Client: The target is a Panacea domain-containing protein from Alphaproteobacteria.

Target sequence: MERLLAAGGLTQFYGKMFLIYSGANTCIIGYDGNQEAKVMSTLRAARTIWNGCNGRVSNLSMQKLLYLSHMLELGAGRDGLVSQNFEAWDYGPVEPGLYHYLKAYGSNYIPDVFSSSAYDENDPEYESISEVIRQLGDVPASKLVAITHWEEGAWSKHYIPGMRRVTIPDEDILEEYNLRAKGA

Starting binder sequence: MSSSSRLSSSSARKFLKDILKEAQNKDSMTGPKEIAKRVKKRLAKKSDDEDDEEDEDDLDFLKEFLSSLEEE

Structure prediction before any mutation:
Amino acid sequence: MERLLAAGGLTQFYGKMFLIYSGANTCIIGYDGNQEAKVMSTLRAARTIWNGCNGRVSNLSMQKLLYLSHMLELGAGRDGLVSQNFEAWDYGPVEPGLYHYLKAYGSNYIPDVFSSSAYDENDPEYESISEVIRQLGDVPASKLVAITHWEEGAWSKHYIPGMRRVTIPDEDILEEYNLRAKGA
Amino acid sequence: MSSSSRLSSSSARKFLKDILKEAQNKDSMTGPKEIAKRVKKRLAKKSDDEDDEEDEDDLDFLKEFLSSLEEE
């Protein structure tokens, strides 16, 4: 708890407030509980995916399963699952906060490192995640990447070889859902 | 309507089955081996200009990606 003592003056005296002034990852000043829920939502979704895969999921697969779960949430008219927008990386969409959280494990199965609670059957997010795991949880990472590389999709719209990792807006992810749902 | 704002299991199931089926259709997407080839080429080209964290990230993902190809 010593980080509280370095109180960027006003380092708030709660865990939420500590993040507001802690260097490069400066949080938003406001104390809106809704915003804190969004900051934590990526890890909650990742924990739920990890549980559903029985821990047999690596960083690359996690990112694609999360992306497709997020797409289903947007298609359902909800706010999605992530704290930061996905970015267009070489191997498909990546939520960069989650990537850096997991990068120490390389290509290995992710260990039990998620401190947040999972969604459960009482949460609408659980339905989207559970179905993604049921249908795609055993699909090889290479196939998941190919799914996200759809030529008319949100990743393809923003991916430029040699460019830095460009943000993929949620509205384009929702549009991909709509196009693919229609094509079905 | 409230049912349309709530994605049912069967609607989600159909969506996911359809996109997986489309991914097996070579005409609609870049194959995994072509993806790996493109990324390896890009990494070789950028060795002098971007020898930083992004290159390490790409190599870690490349390793996982190639390992998953061997499963196919």

Consultant: Every structure and binding outcome here is a computational prediction rather than a measurement.

Client: Binder Ser9 hydrogen-bonds to target Glu127, and binder Arg42 forms a salt bridge with target Asp90. Do Ser9 to Glu and Arg42 to Ser strengthen binding?

Consultant: No, predicted binding stays about the same. Glu9 sits near the like-charged target Glu131, and Ser42 makes no lasting contact. New salt bridges to target Arg164 may compensate. The starting design stays.

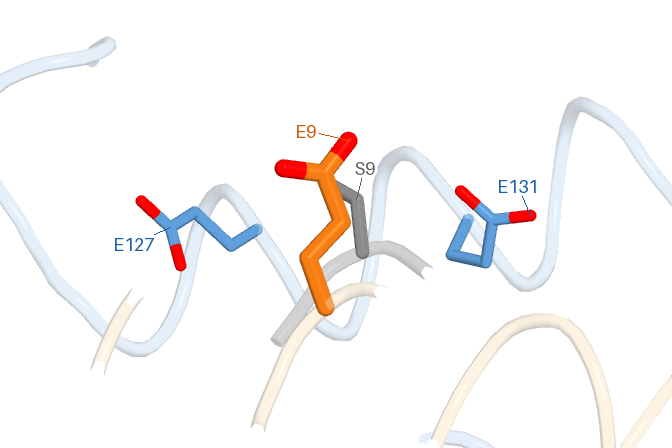
Binder Ser9 to Glu near target Glu127 and Glu131, with the old side chain gray, the new one orange and target residues blue. The close-ups each come from a single predicted structure, whose polar contacts are dashed; the description keeps to bonds found in a majority of the models.

Client: Binder Ser5, in a loop, has no stable contact, while Val39 rests against target Asp90 and Tyr91. Does a variant with Ser5 to Trp and Val39 to Tyr bind more tightly?

Consultant: No, modelled binding is essentially unchanged, so neither is kept. Trp5 only grazes target Ala76, and Tyr39 keeps valine's partners. The larger rings apparently find little extra to grip.

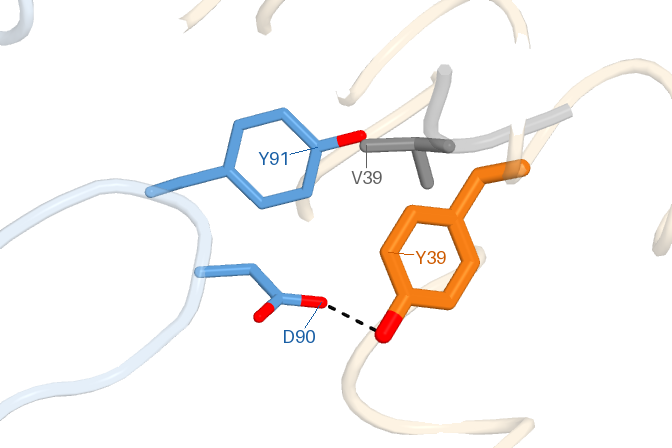
Binder Val39 to Tyr by target Asp90 and Tyr91, with the old binder overlaid on the new pose.

Client: Binder Pro32 touches target Ser142. Binder Ser68 hydrogen-bonds to that serine and lies against target Pro140 and Ala141. Do Pro32 to Lys and Ser68 to Ile weaken or strengthen the association?

Consultant: They are predicted to weaken it and are dropped. Lys32 finds no steady partner, Ile68 makes only glancing contacts, and the binder shifts. Isoleucine lacks serine's hydroxyl, a plausible cost, though either substitution could be responsible.

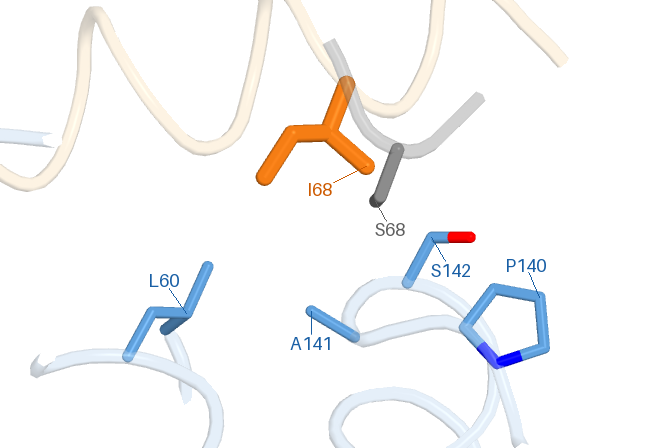
Binder Ser68 to Ile near target Pro140, Ala141 and Ser142.

Client: Binder Ser9 bonds to target Glu127, Ala23 touches target Ile147, and Glu53 has no regular partner. Do Ser9 to Asn, Ala23 to Glu and Glu53 to Asp strengthen binding?

Consultant: No, computed binding is about level, so the starting design remains. Asn9 brushes target Glu127 and Glu131, Glu23 adds contact with target Ala146, and Asp53 stays free. Ser9's hydrogen bond again looks dispensable.

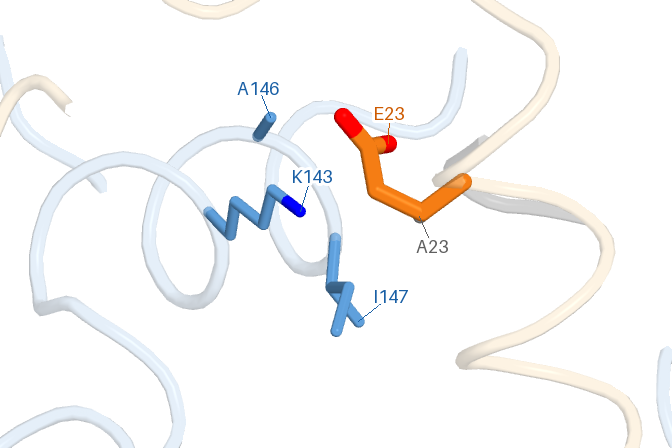
Binder Ala23 to Glu beside target Ala146 and Ile147.

Client: In the binder's third helix, Asp57 contacts target Trp89 and Tyr99 and pairs with Lys103 and Arg165. Binder Asp58 also pairs with Arg165 but sits near target Asp90. Does the variant with Asp57 to Leu and Asp58 to Gln bind more tightly?

Consultant: Yes, it is predicted to bind more tightly and becomes the best design so far. Leu57 packs against target Tyr99, and Gln58 against target Asp90. Covering an aromatic ring and removing charge repulsion may together outweigh the lost salt bridges.

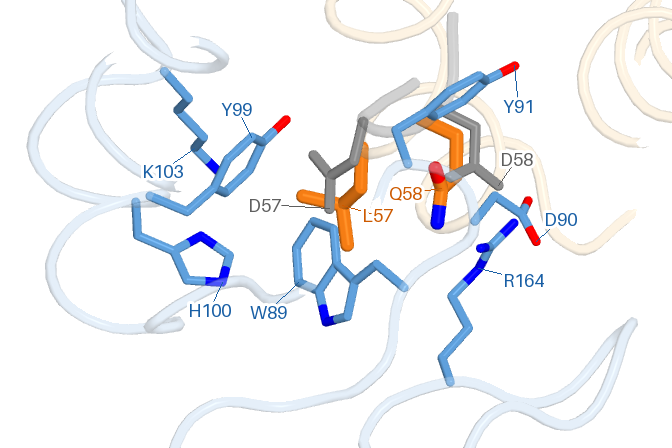
Binder Asp57 to Leu and Asp58 to Gln near target Trp89, Asp90, Tyr99 and Lys103.

Client: Binder Ala12 touches target Leu72 and Glu131, Asp18 now has no steady contact, and Gln58 lies on target Asp90. Do Ala12 to Val, Asp18 to Phe and Gln58 to Lys weaken or strengthen the association?

Consultant: Neither, in the model, so none is kept. Val12 retains the same neighbors, and Phe18 reaches target Gly183 and Ala184. Lys58 skims target Tyr91 and Tyr99 without pairing with Asp90, so its opposite charge seems to go unused.

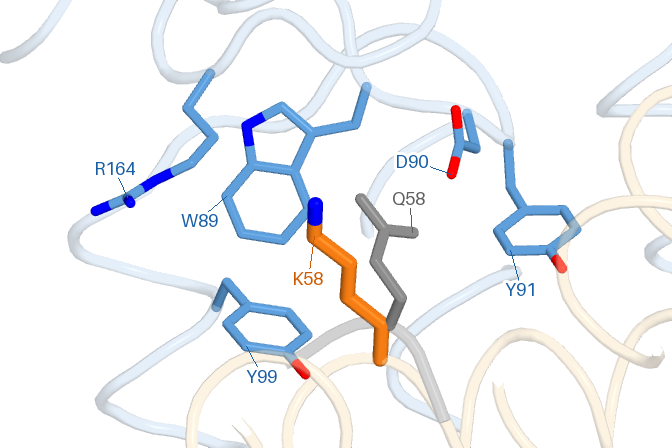
Binder Gln58 to Lys near target Asp90, Tyr91 and Tyr99.

Client: Binder Ala12 meets target Leu72 and Glu131; Pro32 now meets target Val145, Ala146 and His149; and Leu57 covers target Tyr99. Do Ala12 to Thr, Pro32 to Leu and Leu57 to Val strengthen binding?

Consultant: No, predicted binding gets weaker, and all are discarded. Thr12 keeps target Leu72 and gains a backbone hydrogen bond with target Tyr177. Leu32 touches target Ser142 and Ala146, and Val57 stays on Tyr99. Binder Leu16 loses target Leu72 and Val132, suggesting that the first helix sits less snugly.

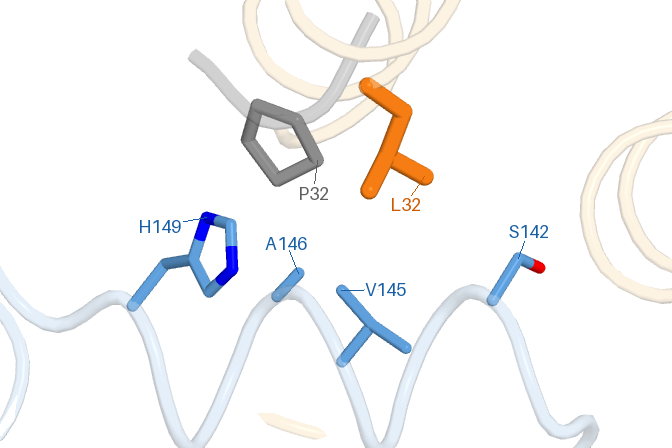
Binder Pro32 to Leu among target Ser142, Val145, Ala146 and His149.

Client: Binder Leu62 leans on target Tyr91. Binder Glu64 hydrogen-bonds to target Ser58 and touches Leu60 and Ala141. With Leu62 to Phe and Glu64 to Phe, does the variant bind more tightly than the best design so far?

Consultant: No, binding is expected to be weaker, so neither stays. Phe62 still meets Tyr91, while Phe64 lies against target Ser58 and Ser107 without the hydrogen bond. Those hydroxyls probably suit a carboxylate better, though the bulkier Phe62 may also contribute.

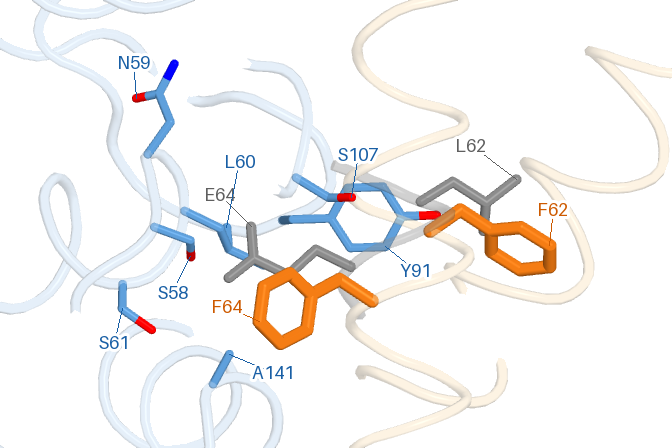
Binder Leu62 to Phe and Glu64 to Phe near target Ser58, Tyr91 and Ser107.

Client: Binder Ile19 packs against target Ile147 and Arg180, Leu20 against target Leu136 and Val139, and Glu71 is free. Do Ile19 to Glu, Leu20 to Met and Glu71 to Leu weaken or strengthen the association?

Consultant: They weaken it greatly in the prediction and are rejected. No reliable binding arrangement emerges, so the new contacts are unknown. Putting a charge into hydrophobic packing at position 19 is the likeliest cause, but it is not tested alone.

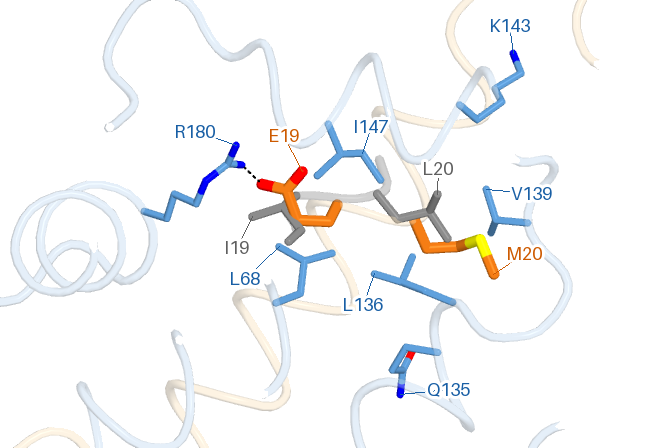
Binder Ile19 to Glu and Leu20 to Met, shown with target Leu136, Val139, Ile147 and Arg180.

Client: Binder Ser28 grazes target Lys143 and Ala146, Glu54 touches target Arg164, and Leu62 touches target Tyr91. Do Ser28 to Ala, Glu54 to Asp and Leu62 to Ala strengthen binding?

Consultant: No, modelled binding holds about steady, and none is adopted. Ala28 still grazes Ala146, the shorter Asp54 loses its contact, and Ala62 still reaches Tyr91. Position 62 apparently needs little bulk.

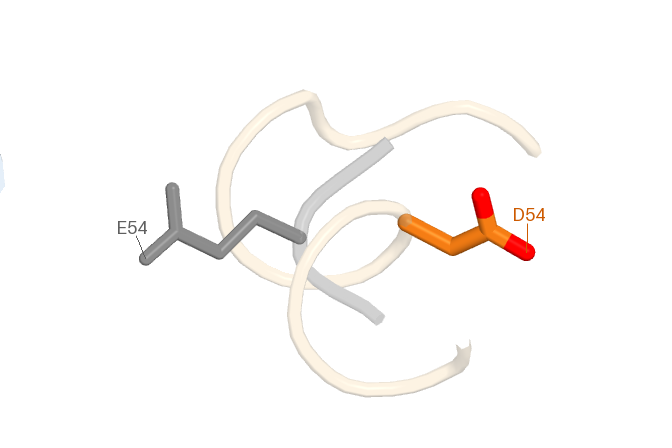
Binder Glu54 to Asp, with the old binder overlaid on the new pose and no target residue near enough to draw.

Client: Binder Ala12 touches target Leu72 and Glu131, Gly31 has no partner, and Glu64 bonds to target Ser58. Does a variant with Ala12 to Leu, Gly31 to Leu and Glu64 to Asp bind more tightly?

Consultant: Yes, computed binding is tighter, making this the best design so far. Leu12 extends to target Glu127, Leu31 reaches target Trp155, and Asp64 keeps the hydrogen bond while touching target Leu60 and Ser107. The leucines probably bury more surface, though the credit cannot be divided.

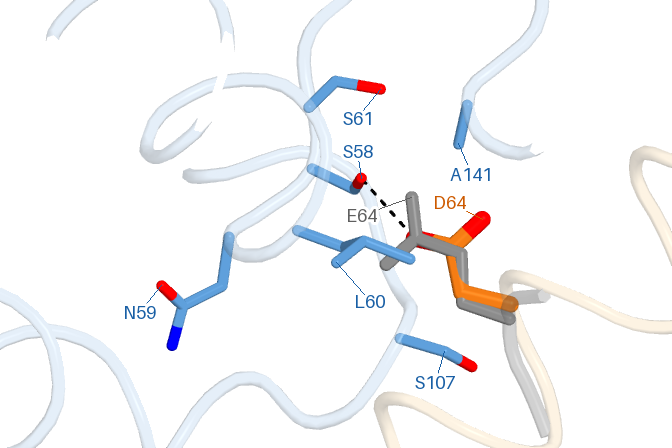
Binder Glu64 to Asp beside target Ser58, Leu60 and Ser107.

Client: Binder Phe15 nestles among target Met71, Leu72, Tyr177, Arg180 and Ala181, and Leu62 touches target Tyr91. Do Phe15 to Leu and Leu62 to Ala weaken or strengthen the association?

Consultant: The model says they weaken it, so both are dropped. Ala62 keeps Tyr91, but Leu15 loses Met71, Leu72 and Ala181, touching only target Tyr177, Arg180 and Ala184. Since Ala62 was tolerated earlier, the underfilled pocket is the likelier cause.

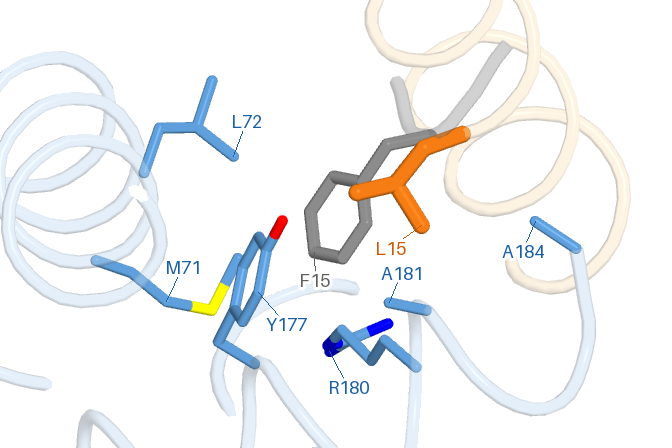
Binder Phe15 to Leu among target Met71, Leu72, Tyr177 and Arg180.

Client: Binder Leu12 contacts target Leu72, Glu127 and Glu131; Asp60 touches target Gly106; and Leu62 touches target Tyr91. Do Leu12 to Ala, Asp60 to Ala and Leu62 to Ala strengthen binding?

Consultant: No, predicted binding falls, and none is kept. Ala60 and Ala62 retain their partners, while Ala12 no longer reaches Glu127. That supports a useful role for Leu12 without isolating it.

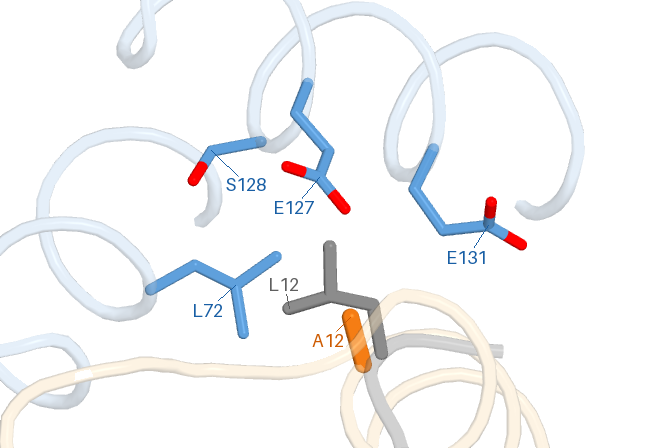
Binder Leu12 to Ala near target Leu72, Glu127 and Glu131.

Client: Binder Arg6 touches target Pro124, Glu54 now forms salt bridges with target Arg164 and Arg165, and Leu62 meets target Tyr91. Does the variant with Arg6 to Leu, Glu54 to His and Leu62 to Phe bind more tightly?

Consultant: No, modelled binding is weaker, so these are set aside. Leu6 brushes target Arg78, His54 touches Arg164 without the salt bridges, and Phe62 stays on Tyr91. Lost charge pairing may matter, but Phe62 also appears in an earlier weaker variant.

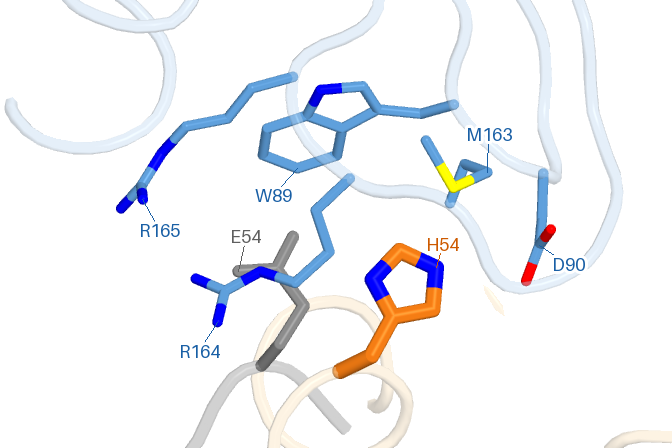
Binder Glu54 to His near target Arg164 and Arg165.

Client: Binder Lys17 rests on target Gln135, Val39 on target Asp90 and Tyr91, and Glu72 pairs with target Lys143. Do Lys17 to Gln, Val39 to Ala and Glu72 to Leu weaken or strengthen the association?

Consultant: They are predicted to strengthen it and are carried forward. Gln17 hydrogen-bonds to Gln135, Ala39 only skims Tyr91, and the binder's Leu72 has no steady contact. Binder Gln58 gains a hydrogen bond to target Asp90's backbone. The new bonds may help, though the contacts only partly explain the gain.

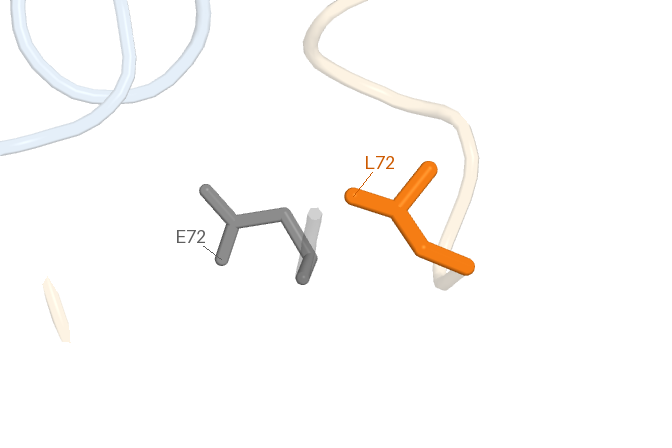
Binder Glu72 to Leu, with the old binder overlaid on the new pose and no target residue within drawing range.

Client: Which design is best overall?

Consultant: That last variant, which has a confidently modelled interface and is predicted to bind far better than the start.

Its sequence: MSSSSRLSSSSLRKFLQDILKEAQNKDSMTLPKEIAKRAKKRLAKKSDDEDDEEDELQLDFLKDFLSSLEEL

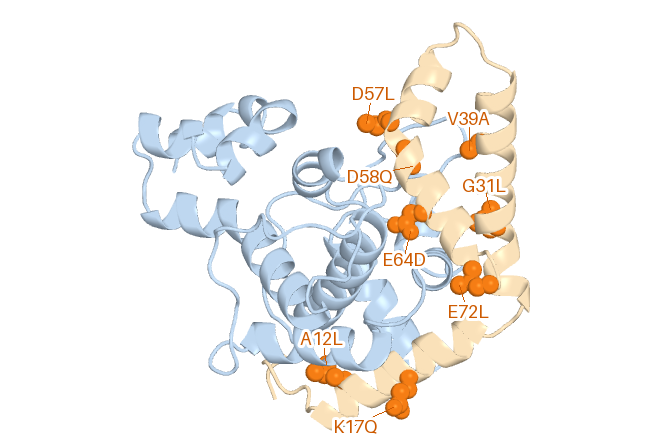
The final complex, with the target pale blue, the binder pale orange and side chains differing from the start as orange spheres.

Client: What does this target want from a binder?

Consultant: The predictions favor a hydrophobic face on the binder's first helix: Leu12 and Leu16 against target Leu72, aromatic Phe15 by target Met71 and Tyr177, Ile19 on target Ile147, and Leu20 on target Leu136 and Val139. In the second helix, they favor Leu31 on target Trp155, with Pro32 retained.

In the third, they favor Leu57 on target Tyr99 and neutral Gln58 beside target Asp90. Binder Phe61 and Phe65 pack around target Tyr91, though neither is varied. Hydrogen-bonding side chains suit the polar spots: binder Gln17 at target Gln135, Asp64 at target Ser58, and Ser68 at target Ser142.

Because substitutions come in groups, each preference is an inference. With that caution, the predictions argue against charge at binder position 19, smaller side chains at 12 and 15, replacing Pro32, phenylalanine at 62, and hydrophobic replacements at 64 and 68.